# Side-chain replacements in a minibinder against a DUF3368 domain

The target is a DUF3368 domain-containing protein from unclassified Acidobacteriota.

Target sequence: MSIVVSDTSPIRAFHFLRQISLLQRLFGAVIIPPAVANELIHPAHPFEPLDLSVIPFVEVRAPHDQQRVAHYANSLDIGEAEAITLAAELGALLLIDEIDGRAAAAAAGIPFVGVLGVLARAKREHLIDEVRPLIDRLRTELRFRIAEKLYKEFLEANGEKV

Starting minibinder: DEEPPEELDDEDYDPEEVIYETAETIREYAKKKASKEDFEELKSKAQEYADQIIAAKKKGDKQTLRKLLKELKELILSYREKLEQ

The two are predicted to dock like this:
Amino acid sequence: MSIVVSDTSPIRAFHFLRQISLLQRLFGAVIIPPAVANELIHPAHPFEPLDLSVIPFVEVRAPHDQQRVAHYANSLDIGEAEAITLAAELGALLLIDEIDGRAAAAAAGIPFVGVLGVLARAKREHLIDEVRPLIDRLRTELRFRIAEKLYKEFLEANGEKV
Amino acid sequence: DEEPPEELDDEDYDPEEVIYETAETIREYAKKKASKEDFEELKSKAQEYADQIIAAKKKGDKQTLRKLLKELKELILSYREKLEQ
């Protein structure tokens, strides 16, 4: 079972979908750094605080390499900086959606997946029947920005009608 | 919000694919213990591109972002070719 570290956005997305248990079923445990935990507990408008006690499979763990955190924090928000550093330290898969954080993770050779990739894996492992209803709720209710071309390609790749 | 010109942009690149391939290539270099010089050079160049991509995205400079992603793709292909030698 591989170690998984998450940025804020994937946790928030699955909590919104009422599908946070998919993360536990797919990965067992998910580790978040303190900055990500703080963002979930004390979010900016319009997000609601997330009580971490209701998702005990999410564990808070600080990265050790604060110099590396500082390096990333020059250009990324602190949650991303800590998450990338922690994933590197643990040899973890990183859950992250934003292209700039992904670019930094890629340059460090850190494997990553976003919300769409998790949904695809969940369908592939038969934990959900369809990705479409979930991605549609993200697009319409959470204003999750997905380019129309990517949306169509994602549905087709998962064997679902556009 | 943005629609790229039909002739050039969405058909010619996939930013997530390029970023994913970068990560895979770096991990393959680390795993195979290929030339340490090539591995360090690849990481350094990838980091420089990552910094520039982040800056271009923060400015909303989509033309520069496309150019950087295309250049990164070419870099990664060249390093994958070296790895197969």
């Amino acid at each position: 079972m591989s170690i998984v570290v998450s940025d804020t956005s994937p946790i928030r997305a699955f909590h919104f979908l009422r599908q946070i248990s998919l993360l536990q079923r797919l990965f067992g445990a998910v580790i978040i750094p303190p900055a990500v935990a703080n963002e979930l507990i004390h979010p900016a408008h319009p997000f609601e605080p997330l009580d971490l006690s209701v998702i005990p499979f999410v564990e808070v763990r600080a990265p050790h390499d604060q110099q590396r955190v500082a390096h990333y924090a020059n250009s990324l928000d602190i949650g991303e900086a800590e998450a990338i550093t922690l994933a590197a330290e643990l040899g973890a898969l990183l859950l992250i959606d934003e292209i700039d954080g992904r670019a930094a993770a890629a340059a460090a050779g850190i494997p990553f997946v976003g919300v769409l990739g998790v949904l695809a894996r969940a369908k592939r492992e038969h934990l959900i029947d369809e990705v479409r209803p979930l991605i549609d709720r993200l697009r319409t209710e959470l204003r999750f920005r997905i380019a129309e071309k990517l949306y169509k390609e994602f549905l087709e790749a998962n064997g679902e009608k556009v | 919000d943005e629609e790229p010109p039909e002739e050039l942009d969405d058909e010619d690149y996939d930013p997530e694919e390029v970023i994913y391939e970068t990560a895979e290539t770096i991990r393959e270099y680390a795993k195979k213990k290929a030339s340490k010089e090539d591995f360090e050079e690849l990481k350094s160049k990838a980091q420089e591109y990552a910094d520039q991509i982040i800056a271009a995205k923060k400015k909303g400079d989509k033309q520069t972002l496309r150019k950087l992603l295309k250049e990164l793709k070419e870099l990664i292909l060249s390093y994958r070719e070296k790895l197969e030698q």

The structures described here are computed, and every effect on binding comes from a calculated interface score rather than an experiment.

## The binder's helices

The first round replaces K with T at position 58, in the binder's second helix, and predicted binding is weaker. Neither design settles into a reliable placement on the target, so no contact accounts for the difference. The starting design remains the baseline, the best design so far.

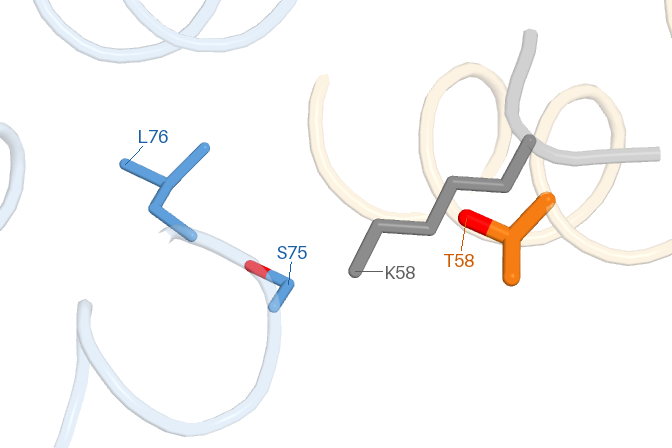
K to T at binder position 58 near target S75 and L76, with the old side chain gray, the new one orange and target residues blue. Each close-up shows one of several predicted models, with close polar atoms joined by dashes; the text counts only contacts that most of the models share.

Changing K to Y at the same position also lowers computed binding. The aromatic ring leaves the binder's placement as uncertain as the small threonine does, and K58 stays.

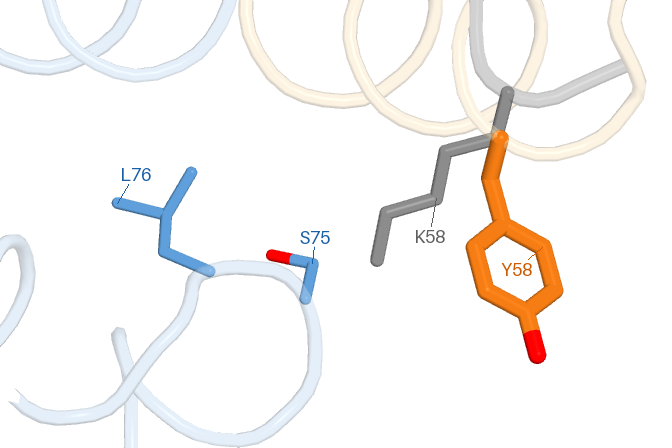
K to Y at binder position 58, with target S75 and L76.

The next round combines A to S at position 23 and I to S at 26, in the first helix, with A to R at 46 and K to R at 58, in the second. The variant is inferior by the score and is dropped. It trades hydrophobic side chains for polar ones, but without a dependable model of the complex, no single replacement can be blamed.

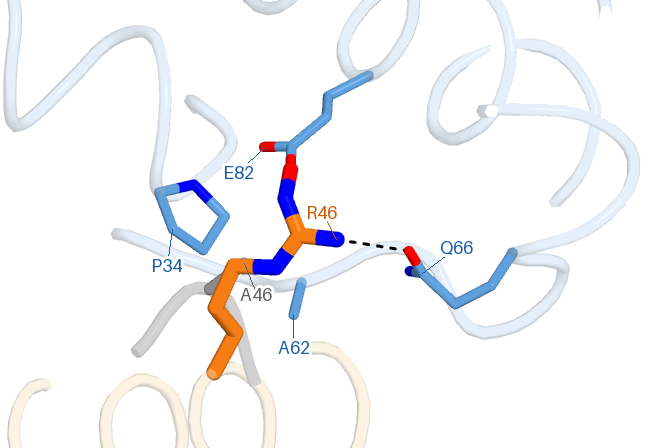
A to R at binder position 46, with the old binder laid onto the new pose near target P34, A62, Q66 and E82.

## The binder's N-terminal loop

With E to Y at position 7, predicted binding is far stronger. A defined complex now emerges, in which the tyrosine rests against target L116, F144, I146 and L150 and hydrogen-bonds to target D97, while its backbone pairs with that of target R145. An aromatic ring with a polar tip plausibly suits this hydrophobic patch and its acidic neighbor much better than glutamate does. This design becomes the baseline.

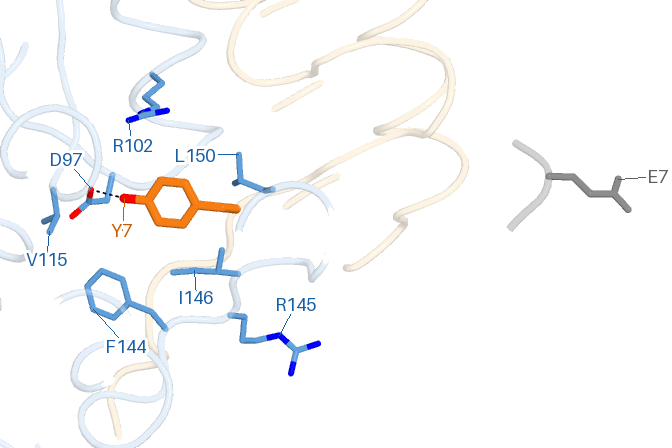
E to Y at binder position 7, with the old binder laid onto the new pose among target residues including D97, F144, R145, I146 and L150.

Next door, E to G at position 6 sends computed binding sharply down. The glutamate lies against target R145 and forms a salt bridge with it, whereas glycine only grazes target A147. Binder D1 also loses target H45, and binder E2 loses target R12 and F47. The loop appears to give up much of its hold, and the baseline is unchanged.

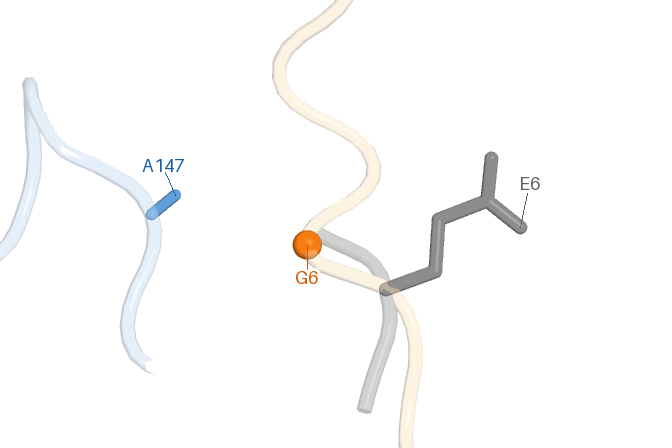
E to G at binder position 6, with the old binder laid onto the new pose beside target A147.

## The target surface from E98 to F112

The following round pairs E to G at position 6 with I to Y at position 19, and the result is expected to be a stronger binder. The loop again loses contacts, including its salt bridges to target R145 and R12. In the first helix, however, Y19 keeps the isoleucine's contacts with target I99, R102 and F112 and extends to A103 and A106, while binder P15 gains target I99. Since the glycine alone is unfavorable, the gain probably comes from the broad ring covering more of the target helix. Both replacements enter the baseline.

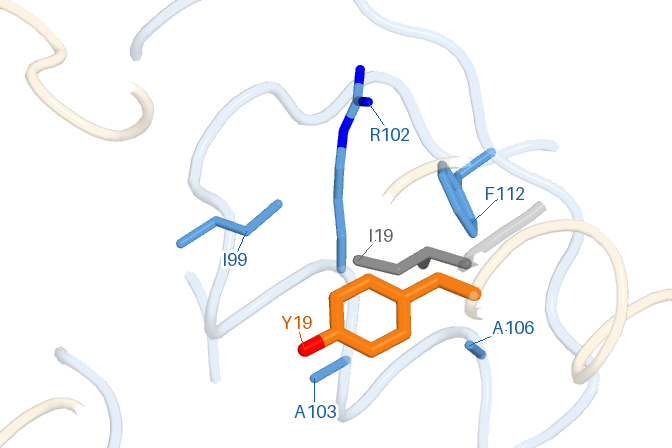
I to Y at binder position 19, against target I99, R102, A103, A106 and F112.

Replacing Y with W at position 20, also in the first helix, gives weaker predicted binding. Tryptophan sits against target F112, which the tyrosine only brushes, and the binder's loop gains polar contacts with target R12, R102 and R145. These added contacts do not explain the decline. Y20 is retained.

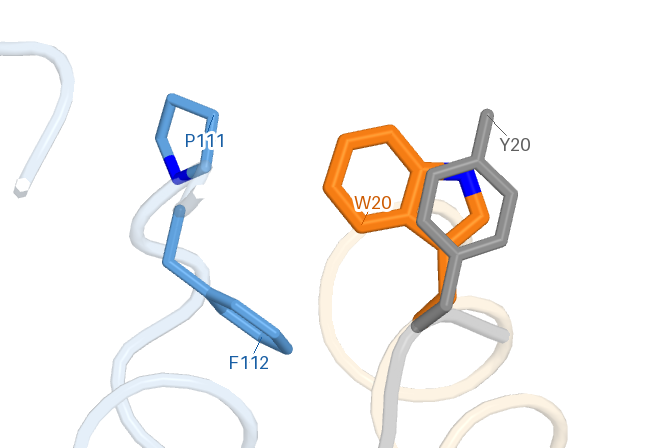
Y to W at binder position 20, beside target P111 and F112.

In the second helix, K to R at position 57 raises computed binding. Both side chains lie against target I99 and D100 and form a salt bridge with D100, but arginine also pairs with target E98. Its wide guanidinium group seems better able to span these acidic residues. Although binder K58 stops packing against target S75, the variant becomes the baseline.

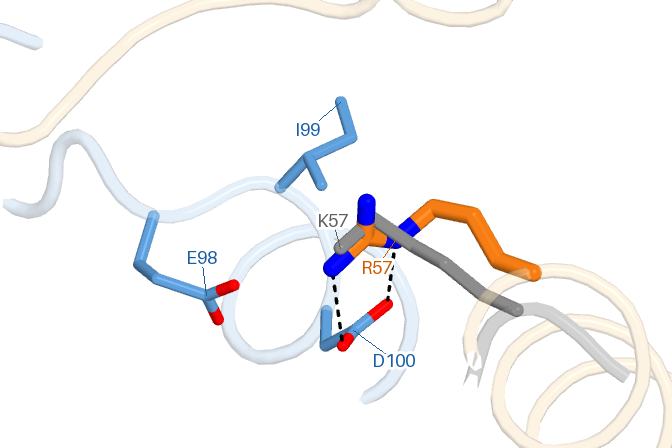
K to R at binder position 57, with target E98, I99 and D100.

A round joining R to L at position 27 with I to H at position 54 is far inferior by the score. In the baseline, R27 of the first helix lies over target G109 and P111, and I54 of the second over target D100 and A103. The variant has no reliable placement and is discarded. Disturbing both helices at once may be responsible, but the two effects cannot be separated.

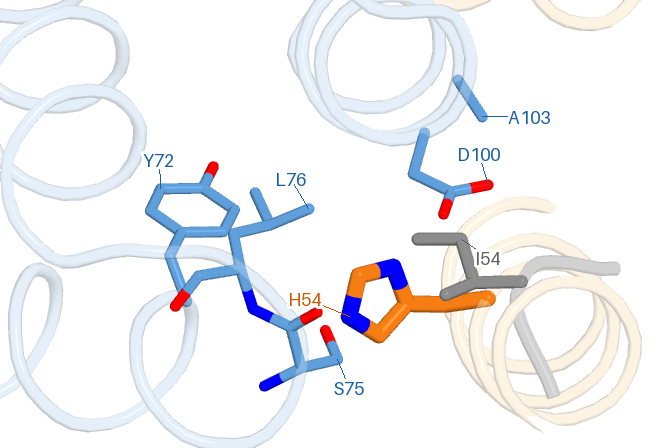
I to H at binder position 54, with the variant laid onto the earlier pose near target Y72, S75, L76, D100 and A103.

## The loop and helices together

The next variant carries E to R at position 3, E to S at 11, T to G at 22 and R to E at 27, and its predicted binding is much weaker. Beforehand, E3 in the loop forms a salt bridge with target R145, T22 meets target A106, and R27 covers target G109 and P111; E11 has no lasting contact. Afterward, no convincing complex forms. The reversed charges and the missing threonine side chain could each contribute, and none of the replacements is kept.

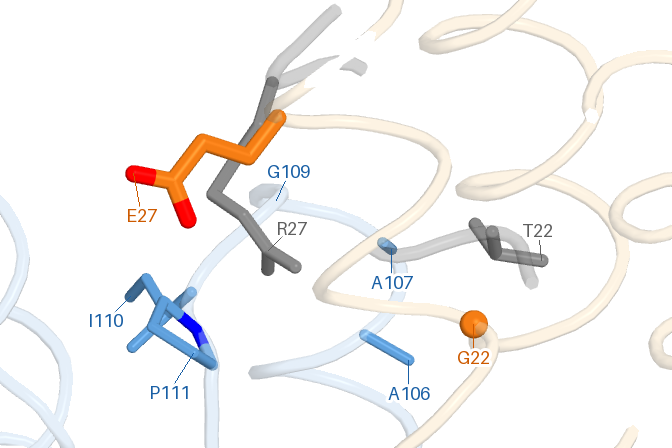
R to E at binder position 27 and T to G at 22, near target A106, A107, G109, I110 and P111.

Combining P to L at position 5, Y to G at 19, A to I at 50 and K to A at 58 makes computed binding fall steeply. In the baseline, P5 touches target D97 and F144, Y19 spreads over the target helix, A50 meets target A103, and K58 hydrogen-bonds to the backbone of target S75. The variant's placement is uncertain. Removing the ring at 19 is a plausible cause, though this round does not isolate it, and the baseline stands.

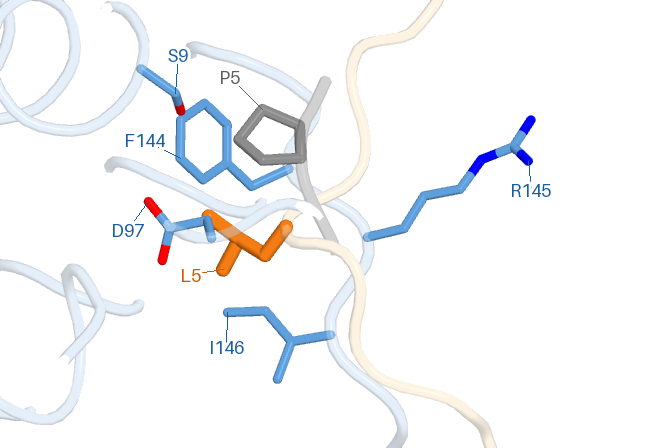
P to L at binder position 5, near target S9, D97, F144, R145 and I146.

Another round brings together D to E at position 10 and Y to A at 13, in the loop, with A to G at 23 and E to K at 24, in the first helix. This design is superior by the score. Positions 10, 13 and 24 make no stable target contact before or after, and G23 only skims target A106 and G109, against which the alanine rests.

The binder shifts, bringing its E16 onto target I99 and its K58 against target S75. Meanwhile, binder E3, P15 and Y19 lose target R145, I99 and F112, respectively. Glycine may let the helix settle differently, but no replacement can be credited alone, and all four pass into the baseline.

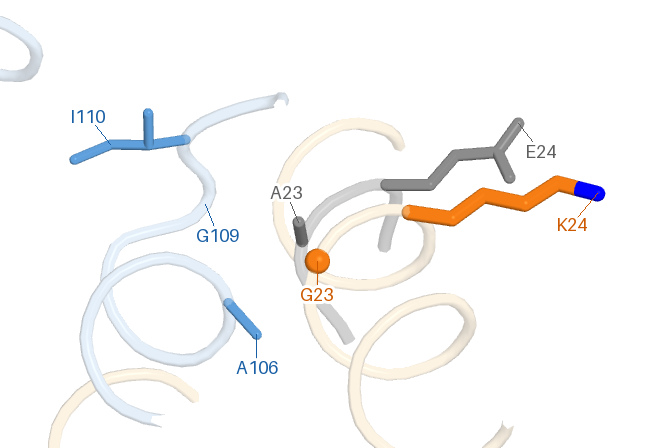
A to G at binder position 23 and E to K at 24, near target A106, G109 and I110.

## The helical face and its margins

With E to L at position 16 and I to K at position 54, the design is expected to be a much weaker binder. L16 still touches target I99 and lies against R102, but cannot form the glutamate's salt bridge with that arginine. K54 keeps the isoleucine's contact with target D100 and adds a salt bridge to it, along with packing and a backbone hydrogen bond at target S75. As the binder moves, its K58 loses S75 and its Y19 loses target A106. The new lysine may simply displace K58, leaving the other losses uncompensated. Neither replacement is carried forward.

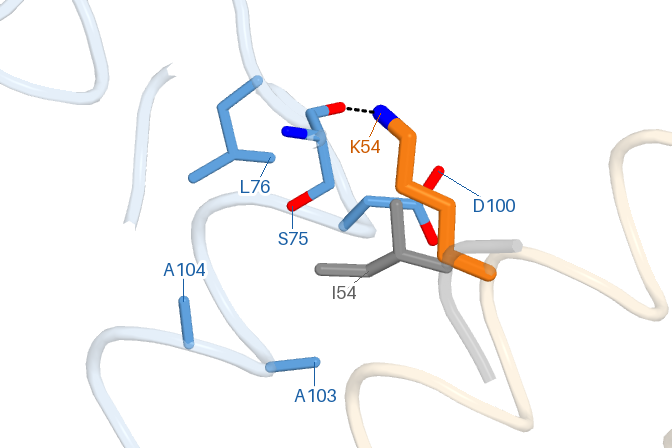
I to K at binder position 54, with target S75, L76, D100, A103 and A104.

Computed binding drops markedly with T to R at position 22. Threonine fits against target A106, whereas arginine finds no steady partner. The binder shifts: its E16 leaves target I99 for V113, G114 and L116, and its Y19 loses target I99 and A103. A long, charged side chain probably cannot fit this close contact between helices, so T22 stays.

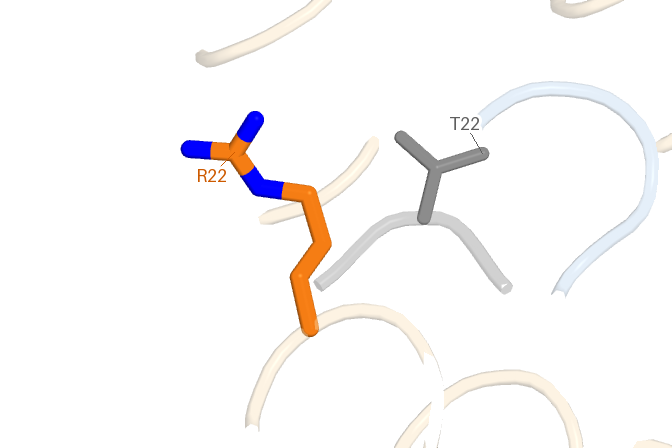
T to R at binder position 22, with the old binder laid onto the new pose and no target residue close enough to be drawn.

For K to E at position 36, in the second helix, predicted binding is essentially unchanged. Neither side chain engages the target, which likely explains why the charge reversal is tolerated. Binder E2 gains a hydrogen bond to the backbone of target F112 without evident benefit, and the baseline is kept.

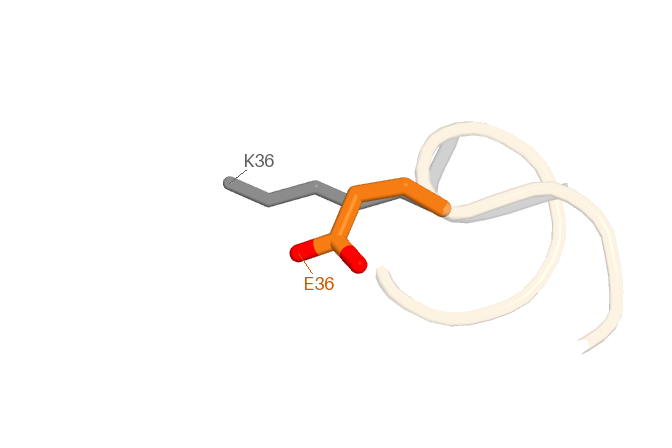
K to E at binder position 36, with no target residue close enough to be drawn.

## What the target asks of a binder

The best design overall is the baseline from the twelfth round. It carries G6, Y7, E10, A13, Y19, G23, K24 and R57, and has a confidently modelled interface and far stronger predicted binding than the start.

Final sequence: DEEPPGYLDEEDADPEEVYYETGKTIREYAKKKASKEDFEELKSKAQEYADQIIAARKKGDKQTLRKLLKELKELILSYREKLEQ

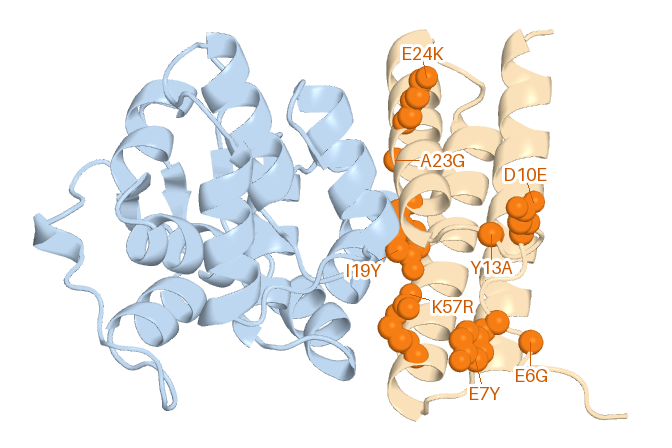
The final complex, with the target pale blue, the binder pale orange and side chains that differ from the start as orange spheres.

The predictions favor a binder whose two helices cover the target from I99 to P111. At the center, they favor a broad aromatic at binder position 19, spanning target I99, R102, A103 and A106. Compact side chains surround it, with T22, A46 and A50 meeting target A106, A107 and A103, respectively. Binder I26 adds packing on target A107 and G109, and I54 on target D100. Tyrosine at binder position 7 accompanies the first defined complex, although it is not among the final design's main contacts.

Around this core, the preferred design matches charges, with binder E16 against target R102 and R57 against target D100. Binder R27 and K58 hydrogen-bond to the target backbone at G109 and S75, and binder Q47 and D51 to target H71. Many of these positions are never varied alone, so their individual importance is uncertain.

The predictions disfavor arginine at binder position 22, tryptophan at 20, and glycine at 6 without the tyrosine at 19. They also disfavor combinations that strip the central ring or alter positions 16, 27 or 54. An added contact is not enough in itself, and appears most useful when the existing fit between the helices survives.